# Binder design against a bacterial GP-PDE domain-containing protein

The target is a bacterial GP-PDE domain-containing protein, or possibly one domain of it.

Target sequence: MLQRYAHRAFLNIELKVKGLETIVLDALREHQPEREFVVSSFIPDVVMELKARSGVVNVGIICEKRSQLAQWNKLPVEYVVAHESLIDEDLVQEIQAAGRRILAWTVNDKRSMVRLAGWGIDGVISDDTQLLVRTLRPSKVERVPAHYLNHRQRA

Starting minibinder: EITIKEFIKKAIEIMNEFAKEMEENNLDVYGKITLTKDGISIMIYFFGEDEEDEKRFYIPLKKFKKKQ

Folding the sequences together gives this model.
């Protein structure tokens, strides 16, 4: 069943501030997600603290600018979640060769979705979830709604 | 009244139950727990080719117990 699609269920726990890492990790230890999950942040110090306290937690760094992306290989993350303007085929291959995964945001057109999938991207984040499902259903590319990175509540 | 940790654990439990139900209905489900200085939000979003819906919850930090 799940082998036909990359993921049917995905939980993101986003930390927008420092200081809550232990509380989140304790909650995960006491009640683990049954589906795939990640603990993510734009803040490198949060990522470092999470991995310093847990060797098994899945952690993601979210990058909007090249300066944020430039440090990806120095961070102990399983996911690099990068703005689409930062991504070319070489970056996808470089991150994956390091044993990590890459997600693109925010991709809202079919041509870009297909191009990224052709480069072997691990997941695509889109505002247009119906287009995303129809375009990428026959692939193993992870389909992620833009709410993954929502800094503001959407109406 | 609950602690932040208890709230996160409940959110994980709800996500686990929803994910199972939505898989049976051939829908993708996405859960997001966002922790900020002002509060904690939970969003559950489910989507497919022809349908989508979401549920949102927010609790200001001042409403949590200070002890974990």

All structures here are computed, and every gain, loss or tie is a prediction rather than a measurement.

Trial 1. K37R+E49K+R56A+Q68E. In the starting binder, loop residue E49 forms a salt bridge with target R137 and contacts R134, while R56 rests against target Q153. K37 grazes target V17, and Q68 has no stable partner. The variant ranks worse and is dropped. K49 only brushes target Q130, and A56 loses its contact. Placing a positive charge near the target's arginines probably contributes.

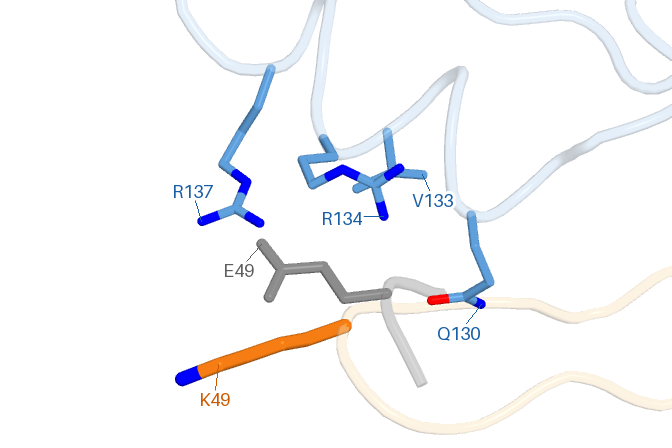
E49K near target Q130, R134 and R137, with the old side chain gray, the new one orange and target residues blue. Only one of the repeated predictions is pictured each time, with dashes for its possible hydrogen bonds; the discussion ignores those that don't recur across predictions.

Trial 2. I8M+E13K+E23D+L35P. On the binder's helix, I8 touches target V24 and A27, E13 touches H31, and E23 pairs with R35. L35, on the binder's first strand, hydrogen-bonds through its backbone to target E14 and K16 and contacts L20 and V24. The result ranks far worse, with no reliable placement of the binder. Proline is the likeliest cause, since it lacks the backbone NH used in strand pairing.

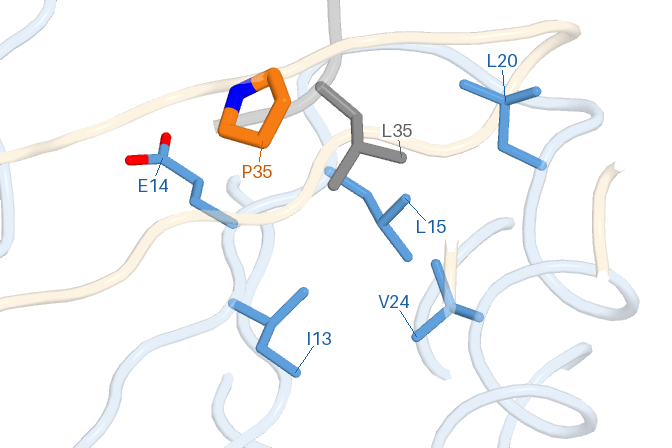
L35P laid onto the earlier pose, with target E14, L15, L20 and V24.

Trial 3. I12L+Y30Q+K37F+E51R. Binder Y30, on the first strand, lies against target F10, N12, P145, H147 and Y148, and I12 meets H31 and P33. K37 and E51 make only glancing contacts. The modelled interaction gets much weaker, and the binder shifts position. L12 keeps its partners, but Q30 touches only target V133. The lost aromatic ring may have anchored the original arrangement.

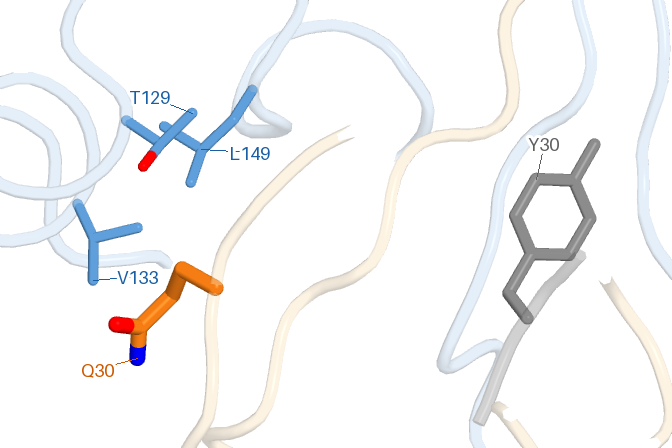
Y30Q with the old binder laid onto the new pose, near target T129, V133 and L149.

Trial 4. N26Y+F47V+G48T. F47, on the binder's second strand, covers target T129, V133 and P145. Loop residues N26 and G48 lie at the fringe of the interface. This combination ranks worse. Y26 gains a backbone hydrogen bond to target H7, but V47 scarcely reaches V133, and neighboring binder E49 loses target R134. Valine is probably too short for this patch.

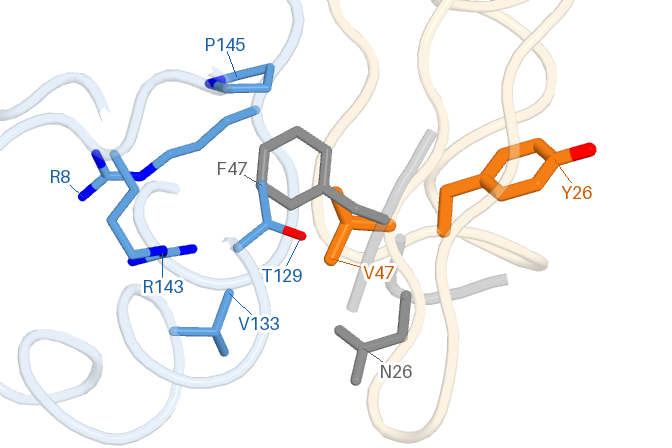
F47V and N26Y with target R8, T129, V133 and P145.

Trial 5. K9H+E23Q+N26K+I33E. Binder K9 and E23 form salt bridges with target E30 and R35, and N26 skims R8. I33 pairs its backbone with target N12 and E14 while touching L11 and I13. The variant ranks far worse and adopts another pose. H9 still meets target A27 and H31, but both salt bridges disappear and E33 has no stable contact. A charge is likely ill suited to the hydrophobic surroundings of position 33.

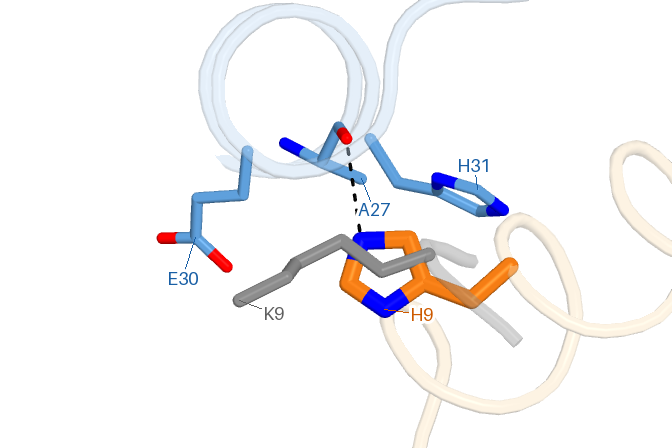
K9H beside target A27, E30 and H31.

Trial 6. E23D+G48A+E52K. Besides pairing with target R35, binder E23 leans on R8. G48 grazes target Q130 and V133, and E52, on the third strand, hydrogen-bonds to T129. The modelled interaction gets weaker. D23 keeps the salt bridge but loses R8, and A48 adds a backbone bond to target Q130. K52 gives up the T129 bond and binder Y45 stops packing there, so the cost may be spread across both regions.

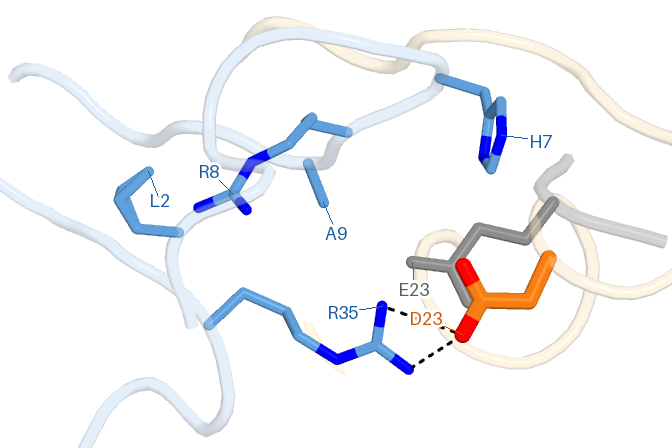
E23D near target R8, A9 and R35.

Trial 7. I4V+I12M+V29I+F47L. Binder I4 touches target I23, I12 touches H31 and P33, and F47 covers the T129 patch. V29 pairs its backbone with target R8 and F10 and contacts A9. A much worse ranking follows, with a changed pose. V4 and M12 keep their partners, M12 adding target L28, but I29 disengages and L47 takes over backbone pairing with R8. Extra bulk at 29 or the missing ring at 47 could drive the rearrangement.

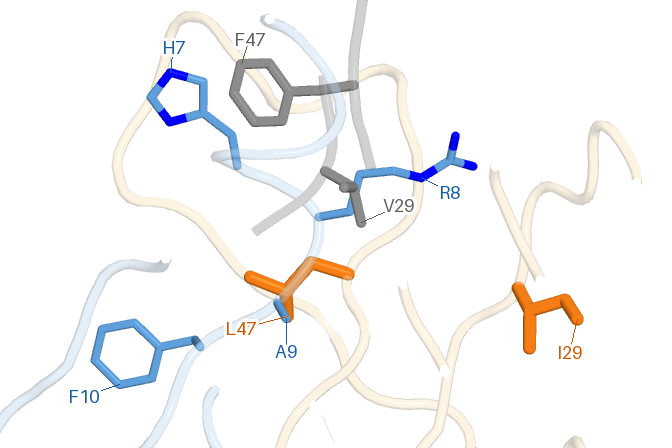
F47L and V29I with the old binder laid onto the new pose, near target R8, A9 and F10.

Trial 8. V29F+K37L+E49L+R56W. Binder V29 sits against target A9 in the paired strands, E49 engages R134 and R137, R56 meets Q153, and K37 brushes V17. The design ranks worse and docks differently. F29, L37 and W56 find no lasting partners, and L49 only grazes target A6. Position 29 again seems short of room, though the lost salt bridge may also matter.

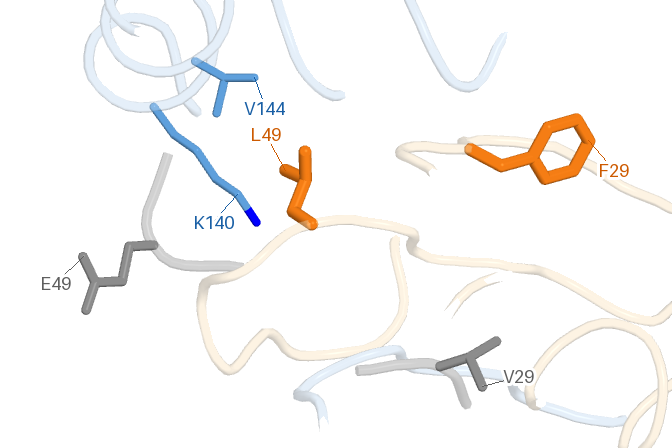
E49L and V29F with the old binder laid onto the new pose, near target K140 and V144.

Trial 9. E13K+N16D+V29A. Binder E13 contacts target H31, and V29 contacts A9. N16, on the helix, hydrogen-bonds to the backbone of target Q32 and E34. The modelled interaction gets stronger, and this becomes the best design so far. K13 keeps H31, A29 keeps the strand pairing, and D16 bonds to the backbone of target E34 and R35. Aspartate may suit that loop's NH groups, and alanine may ease crowding, but their contributions cannot be separated.

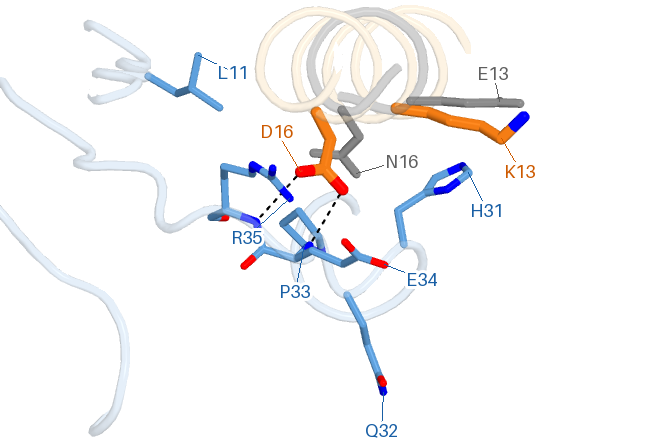
N16D and E13K with target H31, Q32, P33, E34 and R35.

Trial 10. K9Y+E23Y+T34N. In the updated binder, K9 pairs with target E30, E23 bonds to R35 and the backbone of A9, and T34 rests on K16. The variant ranks far worse. N34 keeps its contact and Y9 lies against target E30 and H31, but Y23 hardly touches the target. The tyrosines' packing probably cannot compensate for the lost salt bridges.

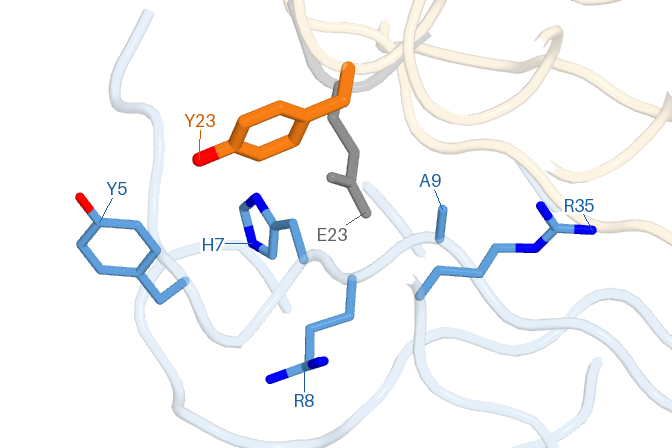
E23Y near target Y5, A9 and R35.

Trial 11. Y30R+L35F+E49T+E52K. Binder Y30 contacts target F10, V144, P145 and Y148, while L35 sits among L15, L20 and V24. E49 and E52 bond to target R137 and T129. The modelled interaction weakens sharply. R30 gains a salt bridge with target E142 but keeps only Y148 of its packing partners, and T49 and K52 lose contact. F35 stays paired and adds target I13. The losses at 30, 49 and 52 plausibly dominate, although F35 may also crowd its site.

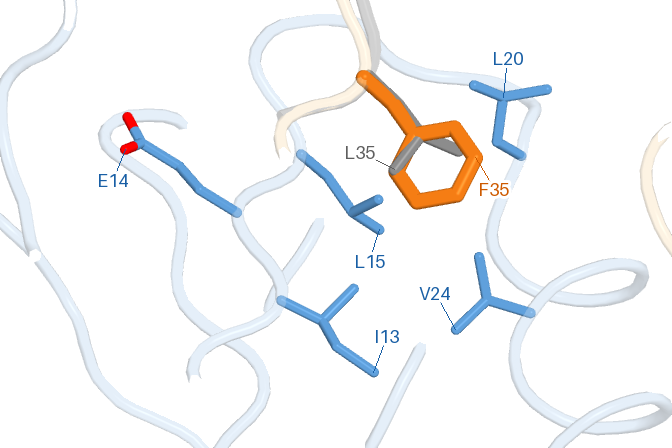
L35F among target I13, L15, L20 and V24.

Trial 12. N26G+K32L+I42L+M43D. Binder K32, on the first strand, forms a salt bridge with target E14 and contacts Y148. N26 meets target H7, M43 meets H147, and I42 has no partner. The ranking is essentially unchanged, so the best design so far stays. G26 and D43 largely withdraw, while L32 lies against target N12, H147, Y148 and N150. That packing may offset the lost salt bridge.

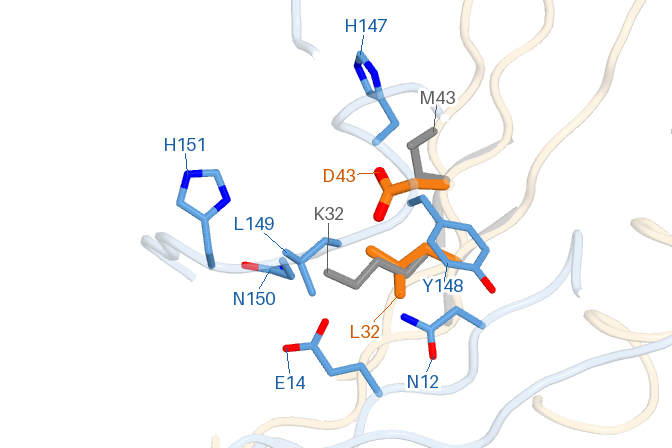
K32L and M43D with target N12, E14, H147, Y148 and N150.

Trial 13. I4M+K5I+K32L. At the start of the binder's helix, I4 grazes target I23, and K5 touches I23 and pairs with E30. K32 pairs with target E14. This set ranks worse. M4 and I5 both contact I23, L32 touches only target N12, and both salt bridges vanish. Since K32L was tolerated in trial 12, losing K5's charge is a reasonable suspect, though L32 also packs less here.

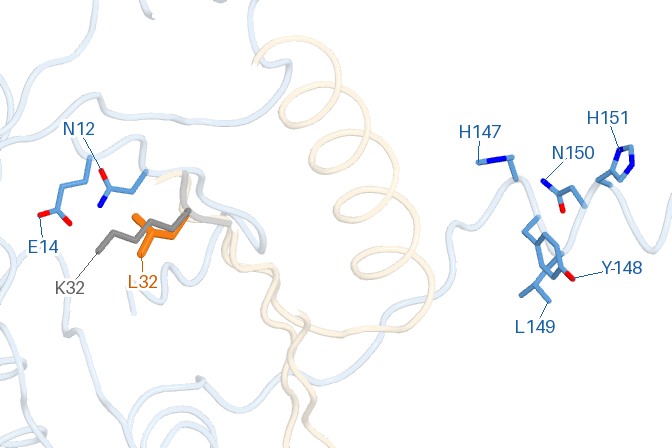
K32L near target N12, E14 and Y148.

Trial 14. K5R+G31F+K37W. Binder K5 pairs with target E30, G31 makes backbone bonds to F10 and N12, and K37 skims V17. The modelled interaction stays about the same, and the substitutions are not kept. R5 preserves the salt bridge, F31 retains the pairing and adds target L11, and W37 remains peripheral. Conserving the charge and backbone bonds probably explains the tolerance.

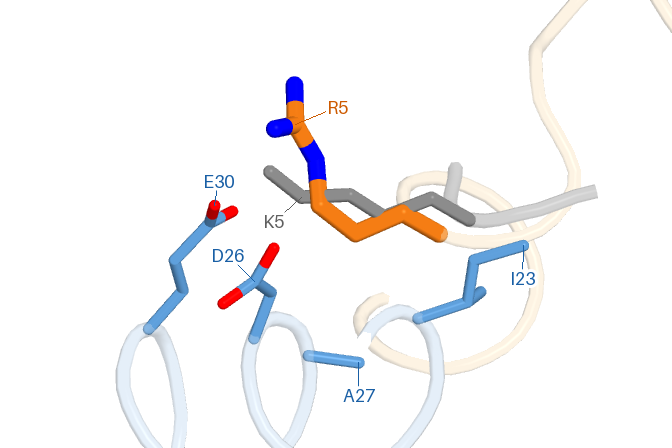
K5R beside target D26, A27 and E30.

Trial 15. K32L+S41A+E54L+Y58S. Binder K32 engages target E14 and Y148, and E54, on the third strand, hydrogen-bonds to H147. S41 and Y58 have no regular target partners. The outcome is a worse ranking. L32 touches target N12 and Y148, while L54 contacts H147 without a hydrogen bond. That lost bond may matter, as might effects on the binder's own fold that these contacts do not reveal.

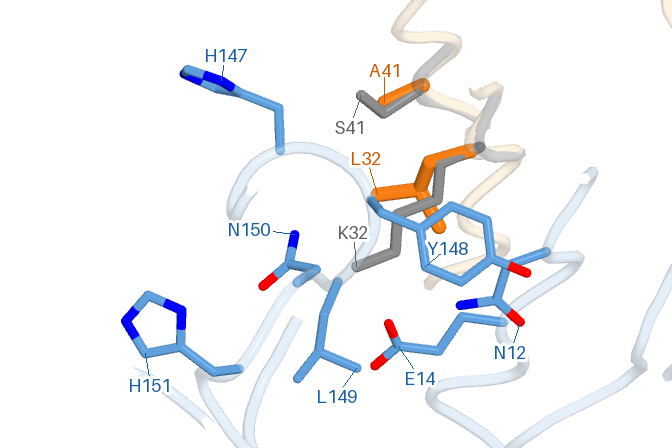
K32L and S41A, with target N12, E14, H147 and Y148.

Trial 16. I12V+K20E+L35I+R56K. Binder I12 nestles among target I13, A27, L28, P33 and F37, and L35 among L15, L20 and V24. K20 leans on target R35, and R56 lies near the like-charged R154. The modelled interaction gets weaker. V12 keeps P33 but otherwise shifts to target L11 and H31, E20 nearly loses R35, and I35 stays paired but loses V24. Reduced hydrophobic filling, perhaps at 12, is a plausible cause.

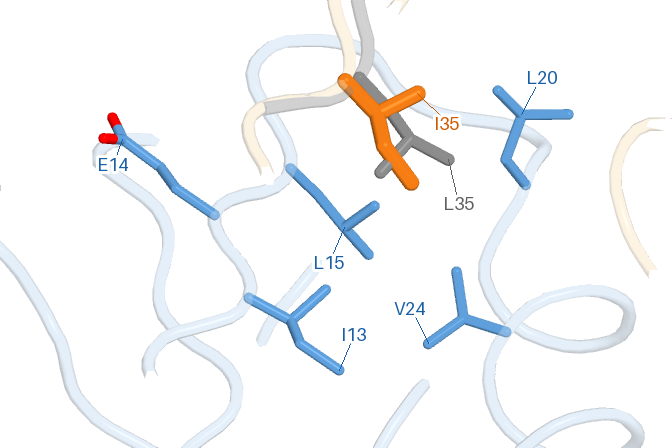
L35I with target L15, L20 and V24.

Trial 17. K5I+K10Y+I33G. Binder K5 pairs with target E30, and K10 has no consistent contact. I33 bonds to the backbone of target N12 and E14 and touches I13. The variant ranks far worse, and its placement is too uncertain to assign contacts. Glycine removes a hydrophobic side chain and makes the strand more flexible, which probably compounds the loss of K5's charge.

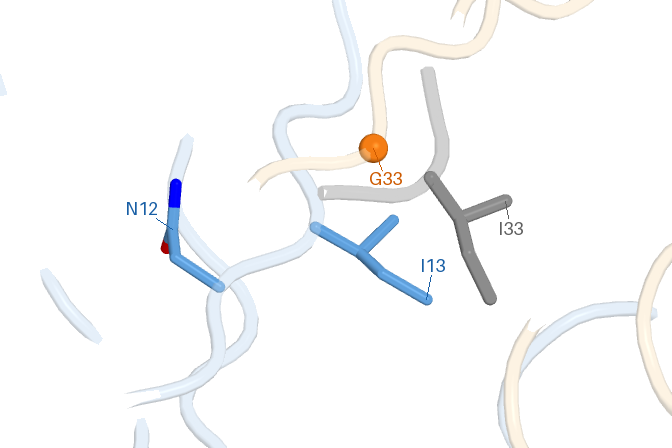
I33G beside target N12 and I13.

Trial 18. M15F+D28F+K32E+L35I. Binder M15, on the helix, touches target F37. On the first strand, D28 bonds to target R8 and R143, K32 pairs with E14, and L35 contacts L15, L20 and V24. The variant ranks better and becomes the best design so far. F15 lies against target F10, L11 and R35, and F28 against R8, V133 and R143. E32 hydrogen-bonds to target N12 despite nearing the like-charged E14, and I35 loses V24 as in trial 16. The new aromatic packing may outweigh the lost salt bridges, though no substitution is tested alone.

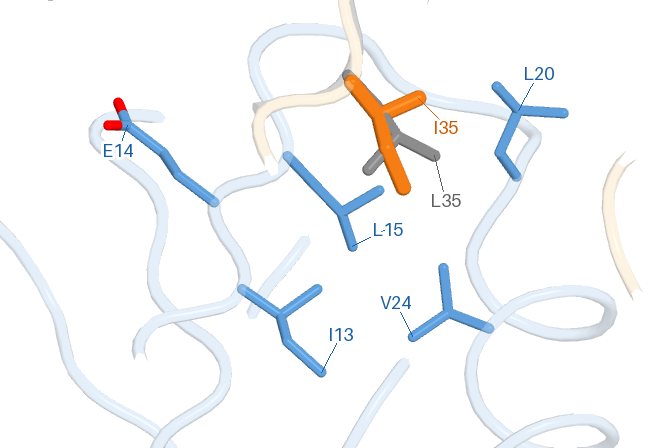
L35I alongside target E14, L15, L20 and V24.

Trial 19. E6D+I35Y+F47Y+E54K. Binder E6 lies near the like-charged target E30, and I35 touches L15 and L20. F47 covers target T129, V133, R143 and P145, and E54 bonds to H147. The modelled interaction gets much weaker. Y35 adds target I13 and V24, but Y47 trades R143 and P145 for Q3. D6 and K54 lose contact, and binder M43 leaves target H147. Disruption around P145 and H147 may be responsible, or Y35 may be too bulky.

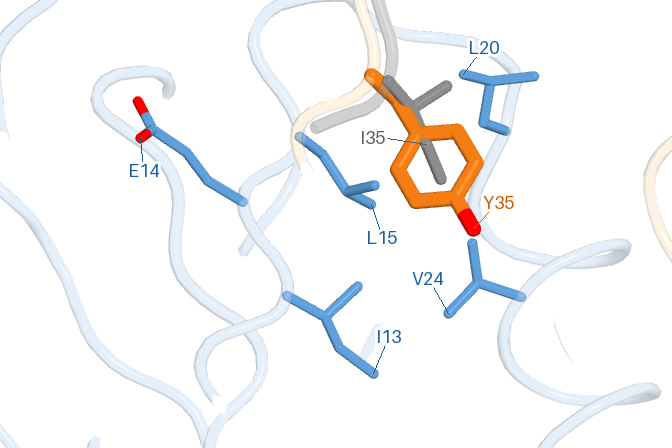
I35Y among target I13, L15, L20 and V24.

The best design overall comes from trial 18 and carries E13K+M15F+N16D+D28F+V29A+K32E+L35I. It ranks better than the starting binder, and its interface is predicted with confidence.

Final sequence: EITIKEFIKKAIKIFDEFAKEMEENNLFAYGEITITKDGISIMIYFFGEDEEDEKRFYIPLKKFKKKQ

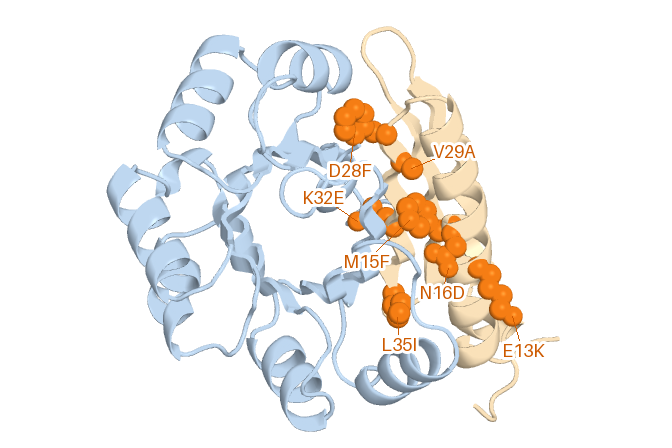
The final complex, with the target pale blue, the binder pale orange and side chains that differ from the start as orange spheres.

The predictions favor a binder whose strand, at positions 29 to 35, pairs with the target backbone from R8 to K16. Along that strand they favor a small residue at 29, tyrosine at 30, isoleucine at 33, and leucine or isoleucine at 35. Position 32 appears more permissive. On the binder's helix, they favor isoleucines at 8 and 12, positive charges at 5 and 9 facing target E30, and glutamate at 23 facing R35. Aspartate at 16 and phenylalanines at 15 and 28 belong to the improved combinations.

Against the target's T129 to H147 surface, the favored binder residues are phenylalanine at 47 and glutamates at 49, 52 and 54. Since substitutions always come in groups, each preference is an inference. The predictions argue against proline at 35, glycine or a charge at 33, bulk at 29, replacing the rings at 30 and 47, and removing the salt bridges to target E30, R35 and R137.